# Designing a minibinder for chemosensory protein 7

The target is chemosensory protein 7 from Scleroderminae: MKSIIVIFTVFAIVFAQESTPEYYTGKWNDLNTHDIVDNARLFKKYKQCIMAETNTGCPQEVIELKKVLPEALETVCAKCSPVQVEKIRDTLKYVCEKRKTDFDDILKHIDPEGTHRPKFEEKFGNLGC

The starting binder is: SLEDIFEEKYEELIEKGVYSSYENFYNIFMKFEEEVDEEDLEEFEELLDKYWDKYVEYVAENQ

The two are predicted to dock like this:
């Protein structure tokens, strides 16, 4: 179980576990994702980074995104704030509108069995593509 | 040389500090691309990748 109780000696003094943010934090929250998508060379770098096994040449905000992405997919964004959810939805809609083939490539990479997207849409609304 | 011009443009870019978006990287270098001879375009692309990696590391170290 991830309930994570180690020992009551840790319980009393080390509420370091309580310092874990309730929501994800990271520099990717501040991205102007429409500007990134509109710039073909910039978007290519971001896409390459998201799909790569290594972080060479990756903007820091994408590295931070890659760290949390597996958990966010598995939990249907349980730790995403409402603002972060709206950012994700808006960005995904824009990529799908402007760069459909790249959208499909990215989705195939991060959701290869296609099971995460329907759960996200059920919880937060359809992406419309 | 083309690399010398890249270094000059790169210094211009980092002079703006970490406030610059990554978009400014391409804004600076792509305006210059129109002046590059066709025979040097392969070197131009190689330098873009080199300086992109350099810039990404710079931003990471100076945030």
């Amino acid at each position: 179980m991830k309930s994570i109780i180690v020992i009551f000696t840790v319980f009393a003094i080390v509420f370091a576990q309580e310092s874990t943010p309730e929501y994800y934090t990271g520099k990717w929250n501040d991205l102007n994702t429409h500007d990134i998508v509109d710039n073909a060379r910039l978007f290519k770098k971001y896409k390459q980074c998201i799909m790569a096994e290594t972080n060479t040449g990756c903007p820091q905000e994408v590295i931070e995104l890659k760290k949390v992405l597996p958990e966010a997919l598995e939990t249907v964004c349980a730790k995403c704030s409402p603002v972060q959810v709206e950012k994700i939805r808006d960005t995904l809609k824009y990529v799908c509108e402007k760069r459909k083939t790249d959208f499909d490539d990215i989705l195939k990479h991060i959701d290869p069995e296609g099971t995460h997207r329907p759960k996200f849409e059920e919880k937060f609304g359809n992406l419309g593509c | 040389s083309l690399e010398d011009i890249f270094e000059e443009k790169y210094e211009e870019l980092i002079e703006k500090g970490v406030y610059s978006s990554y978009e400014n990287f391409y804004n600076i270098f792509m305006k210059f691309e129109e002046e590059v001879d066709e025979e040097d375009l392969e070197e131009f692309e190689e330098l873009l990748d080199k300086y992109w990696d350099k810039y990404v590391e710079y931003v990471a170290e100076n945030q």

All structures and effects on binding here are computed, not measured, so they may be mistaken.

## Helix 2 and the target's D35 to L42 stretch

The first design puts E23P+Q63N into the starting binder, which is the template until something outranks it. Binder E23, on helix 2, sits near the like-charged target D35, while the terminal Q63 hydrogen bonds to target K27. The pair ranks worse. P23 rests against target L42, and N63 touches K27 without the hydrogen bond. That loss or proline's constraint on the backbone could be responsible.

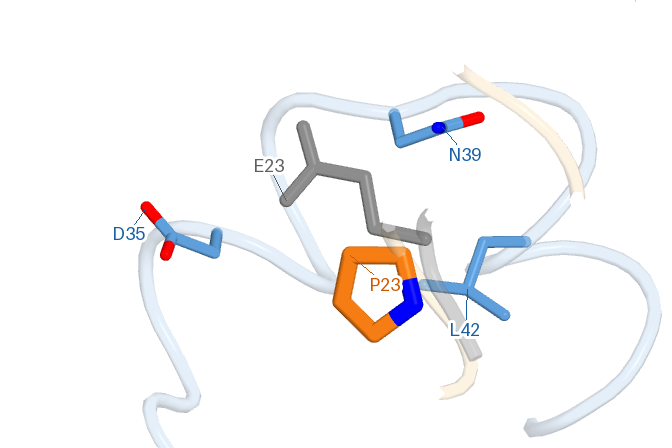
E23P near D35, N39 and L42, with the old side chain gray, the new one orange and target residues blue. Throughout, dashed lines are the polar contacts of just the one model drawn; a bond that most other predictions lack is treated as absent in the text.

Y26R replaces a helix 2 tyrosine that lies against target R41 and L42. It ranks far worse. The arginine keeps only the L42 contact, and binder V56 loses target C58. A positive charge is probably unwelcome so near R41.

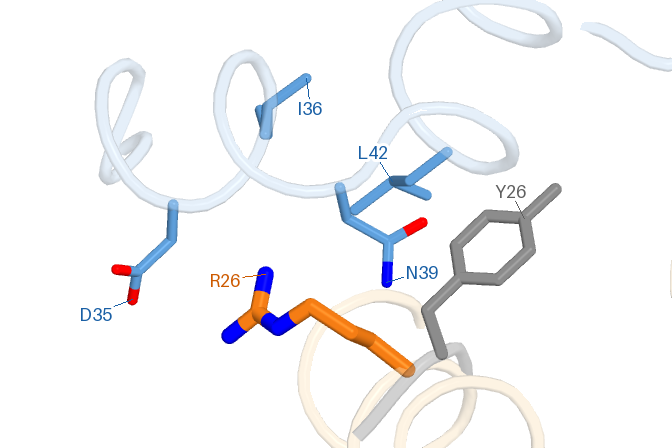
Y26R with target D35, I36, N39 and L42, the old binder overlaid on the new pose.

M30E+E45W changes two partners of target R41: M30 packs against it from helix 2, and E45 forms a salt bridge from helix 3. The result is a worse ranking. Both new residues only graze R41, with E30 also brushing target N39, so either lost interaction may matter.

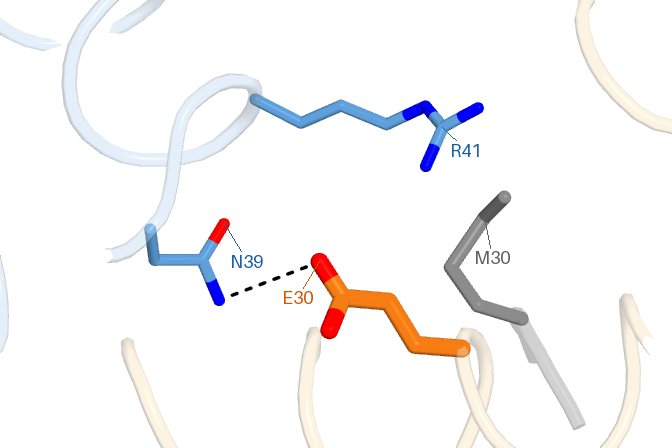
M30E beside target N39 and R41.

E23K+A60G reverses the charge facing target D35 and trims a helix 3 alanine that skims target Q60. The ranking hardly moves. K23 forms a salt bridge with D35, and G60 stays marginal. An exposed ion pair may be worth little, or glycine's cost to the helix may cancel it.

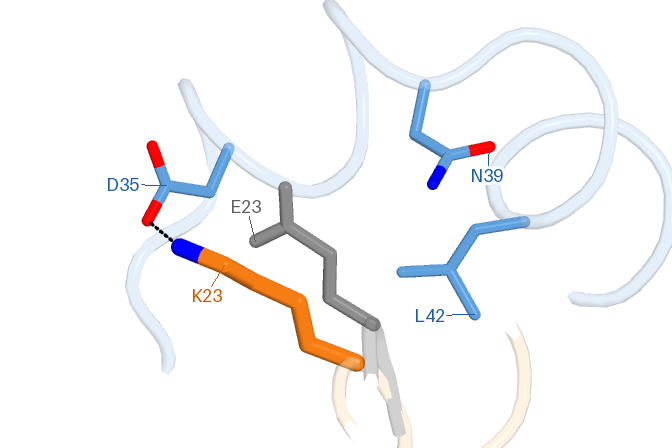
E23K with target D35, N39 and L42.

## Side chains around target N39 and R41

In Y19D+E33D, the loop residue Y19 has no stable target contact, whereas E33 on helix 2 pairs with target R41. This design ranks better and becomes the template. Neither aspartate holds on to the target, but binder Y26 moves from R41 and L42 to pack and hydrogen bond with target N39, and M30 gains L42. The rearrangement may help, though this design cannot separate the two substitutions.

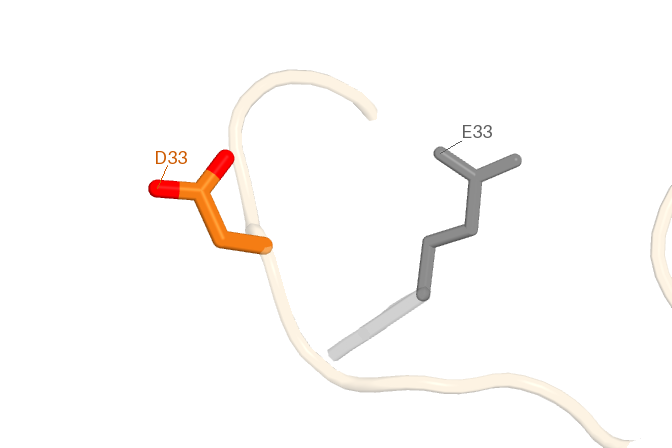
E33D, with the old binder overlaid on the new pose and no target residue near enough to draw.

Y26D swaps out the ring that now sits against target N39, and it ranks worse. Aspartate preserves the hydrogen bond but not the packing, and binder W52 loses its packing against target G57. The hydrogen bond alone appears insufficient.

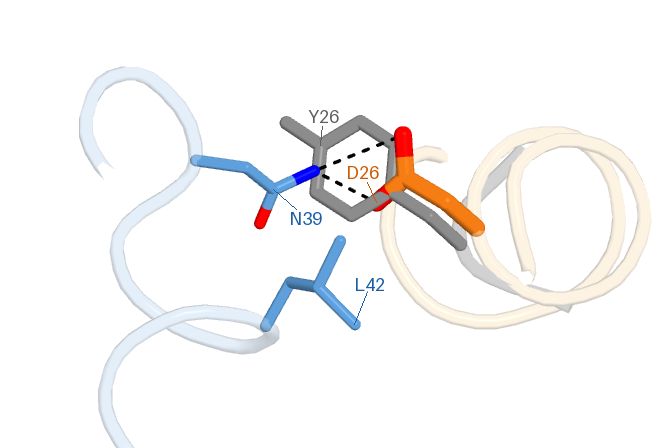
Y26D next to target N39 and L42.

E45S shortens a glutamate that only brushes target R41 in this template. It ranks far worse, and the complex can no longer be modelled with confidence. So light a contact does not explain this, although the negative charge may help attract the target's basic patch from a distance.

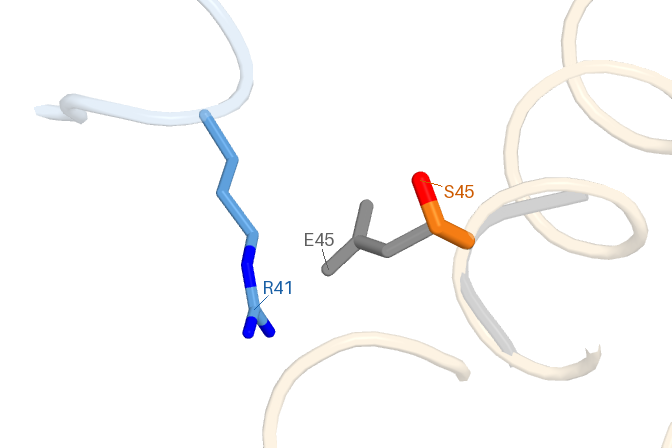
E45S near target R41, the variant overlaid on the earlier design's pose.

F29L+M30L alters neighbors on helix 2. F29 has no lasting target contact, while M30 nestles among target R41, L42 and K45. A far worse ranking follows. L29 stays off the target and L30 misses K45, although binder D33 gains a salt bridge to R41. Branched leucine may lack methionine's reach, or losing F29 may disturb the binder's own packing.

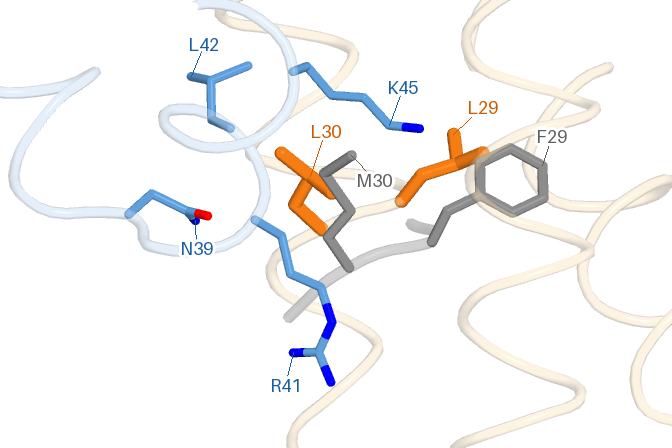
F29L+M30L with target N39, R41, L42 and K45.

S21A+F44L involves two fringe contacts, loop S21 with target Y46 and helix 3 F44 with target R41. This ranks far worse too. Neither replacement touches the target steadily, but such small losses leave the size of the drop unexplained.

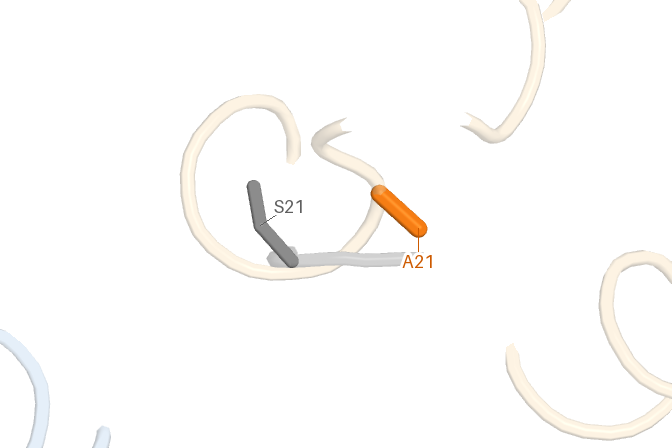
S21A, with no target residue close enough to draw.

Y26H+F44R replaces the tyrosine on target N39 and the phenylalanine at the edge of R41. It comes out about level with the template. H26 both packs and hydrogen bonds with N39, which suggests that a polar ring can stand in for tyrosine. Binder R44 sits near the like-charged target R41, yet the pair shows no clear net cost.

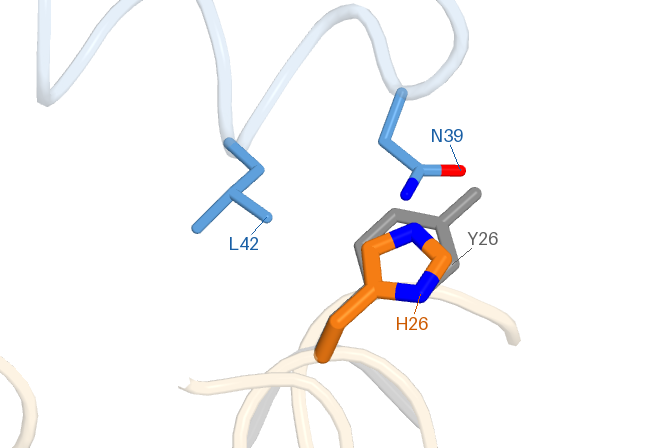
Y26H beside target N39 and L42.

E23D+M30S shortens both E23, now without a steady partner, and the methionine lying against target R41, L42 and K45. The design ranks far worse. Neither new residue engages the target. Binder Y26 trades its N39 hydrogen bond for L42 packing, and D33 pairs with R41. Loss of methionine's nonpolar surface is a plausible cause, though it is not isolated.

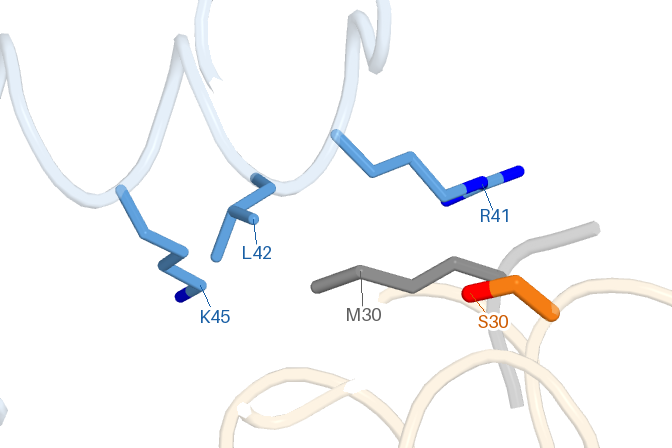
M30S with target R41, L42 and K45.

With F29W+E45M, a ring with no regular target contact grows and the acid skimming target R41 turns neutral. This ranks far worse, with no reliable placement of the binder. The resemblance to E45S points to a need for the glutamate, but tryptophan could also strain the fold.

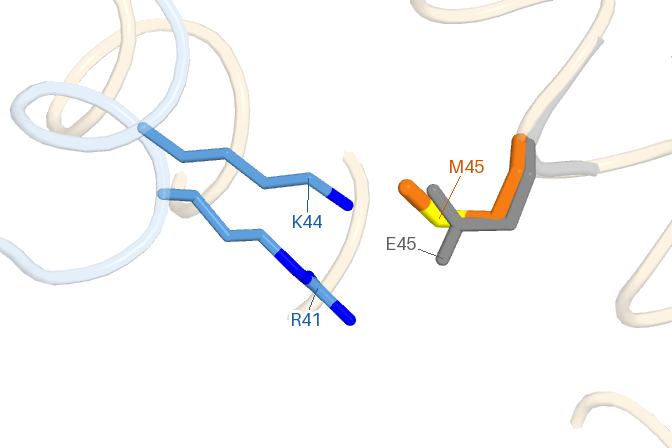
E45M near target R41 and K44, the variant overlaid on the earlier design's pose.

## The target's G57 to P59 loop

V56T changes a helix 3 valine that rests on target G57 and C58. It ranks far worse, and the binding geometry becomes too uncertain to assign contacts. Threonine has nearly the same shape, with a hydroxyl replacing a methyl, so this spot probably needs a nonpolar surface.

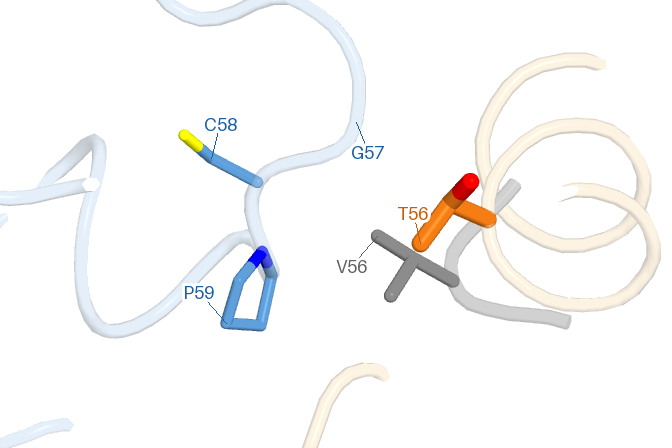
V56T at target G57, C58 and P59.

Y22W+M30F enlarges the loop tyrosine on target P59 and the methionine on R41, L42 and K45. Its ranking is far worse. W22 adds target E61, and binder D33 and F44 engage R41. However, F30 misses K45, binder Y26 leaves N39 for L42, and Q63 loses its hydrogen bond to target K27. The larger rings may shift the whole interface into a poorer fit.

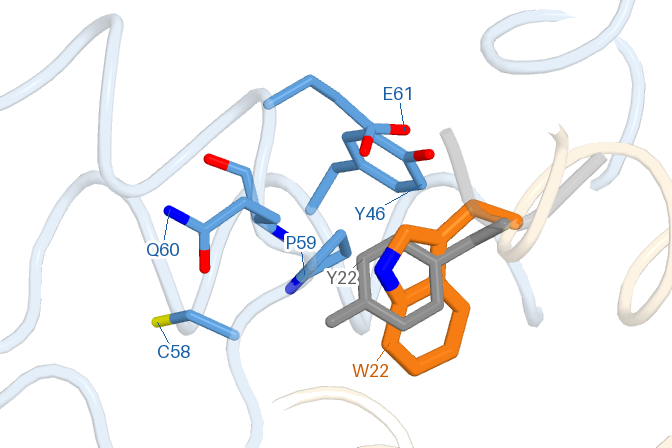
Y22W with target Y46, C58, P59, Q60 and E61, the old binder overlaid on the new pose.

## The target face from D35 to K45

E23K+M30I changes the unpartnered E23 along with M30, which spans target R41, L42 and K45. The combination ranks far worse. K23 pairs with target D35 and binder D33 with R41, but I30 reaches only R41 and Y26 loses its N39 hydrogen bond. Since E23K was tolerated in an earlier pairing, the shorter, branched isoleucine is the likelier cause.

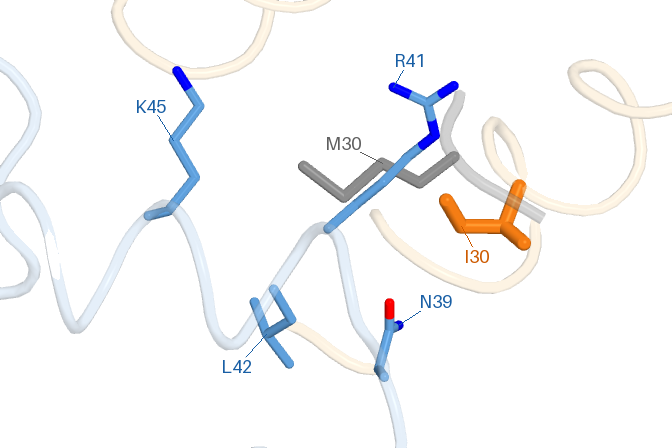
M30I among target N39, R41, L42 and K45.

E23Q+L41Q places glutamines at two binder positions, on helices 2 and 3, that lack steady target contacts. It ranks better and takes over as the template. Q23 hydrogen bonds to target N39, Q41 remains off the target, and Q63 gives up its hydrogen bond to K27. A neutral amide plausibly suits a spot between N39 and acidic D35, although L41Q may contribute indirectly.

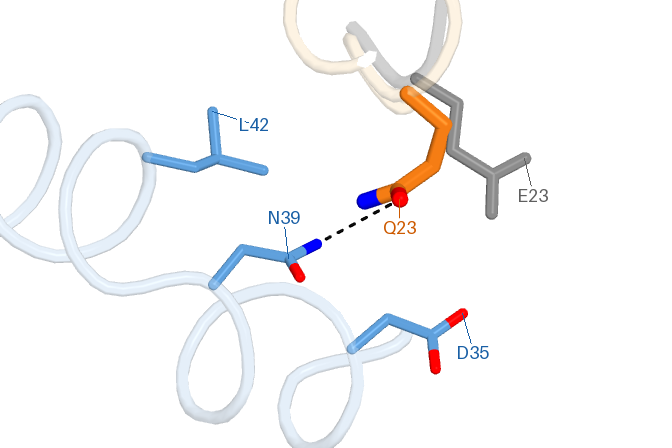
E23Q with target D35, N39 and L42.

On helix 3, L48F+D49E enlarges a leucine touching target R41 and lengthens an aspartate paired with target K45. This ranks far worse. Both interactions survive, E49 adds packing against K45, and binder Y22 and Y26 gain contacts, but M30 comes away from R41, L42 and K45. The extra bulk may prop that part of the interface open.

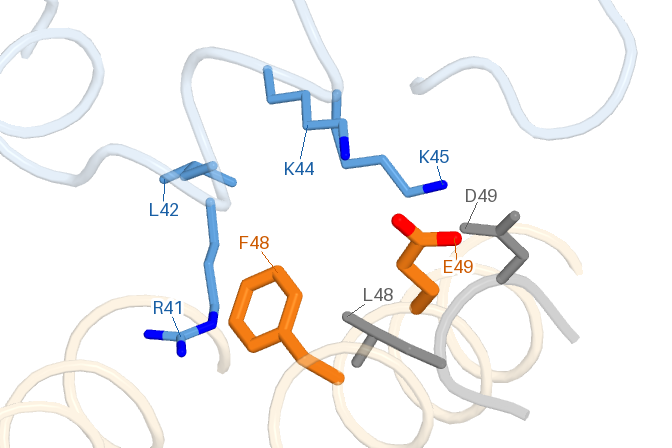
L48F+D49E beside target R41, L42, K44 and K45.

D33E restores the original glutamate where aspartate has no stable target partner. The design ranks better and is kept. E33 forms a salt bridge with target R41, probably helped by its extra methylene. Binder Y22 gains L42, Y26 shifts its packing from N39 back to R41 and L42, and M30 retains only R41. In hindsight, Y19D may account for the earlier gain from Y19D+E33D, though the backgrounds differ.

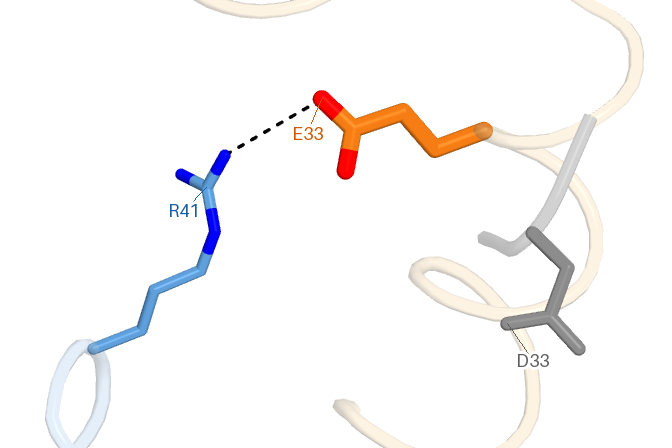
D33E at target R41, the old binder overlaid on the new pose.

## The whole interface

The best design carries Y19D+E23Q+L41Q, ranks far better than the starting binder and has a confidently predicted interface.

Its sequence is: SLEDIFEEKYEELIEKGVDSSYQNFYNIFMKFEEEVDEEDQEEFEELLDKYWDKYVEYVAENQ

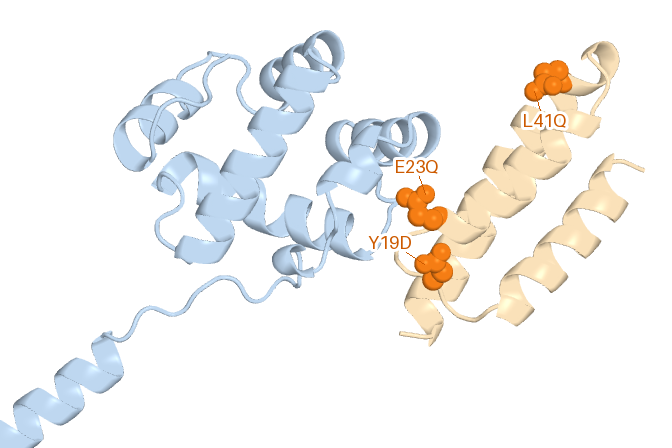
The final complex, with the target pale blue, the binder pale orange and side chains that differ from the start as orange spheres.

The predictions favor a binder that meets the target's basic helix with both acids and nonpolar packing. Binder E33 and E45 pair with target R41 while M30 and L48 lie against it, and D49 pairs with target K45. Aromatic rings cover the adjoining surface: Y26 on target R41 and L42, Y22 on L42 and P59, and W52 on L42, K45 and P59, with a hydrogen bond to the G57 backbone. The edges appear to suit a small nonpolar V56 against target G57 and C58, and a neutral Q23 hydrogen bonding to target N39.

The predictions disfavor arginine or aspartate at binder position 26, threonine at 56 and removal of the acid at 45. Every design that replaces M30 also ranks worse, as does added bulk at 22 or at 48 and 49, although that evidence comes from paired substitutions. An extra salt bridge or contact does not reliably make up for disturbed packing elsewhere.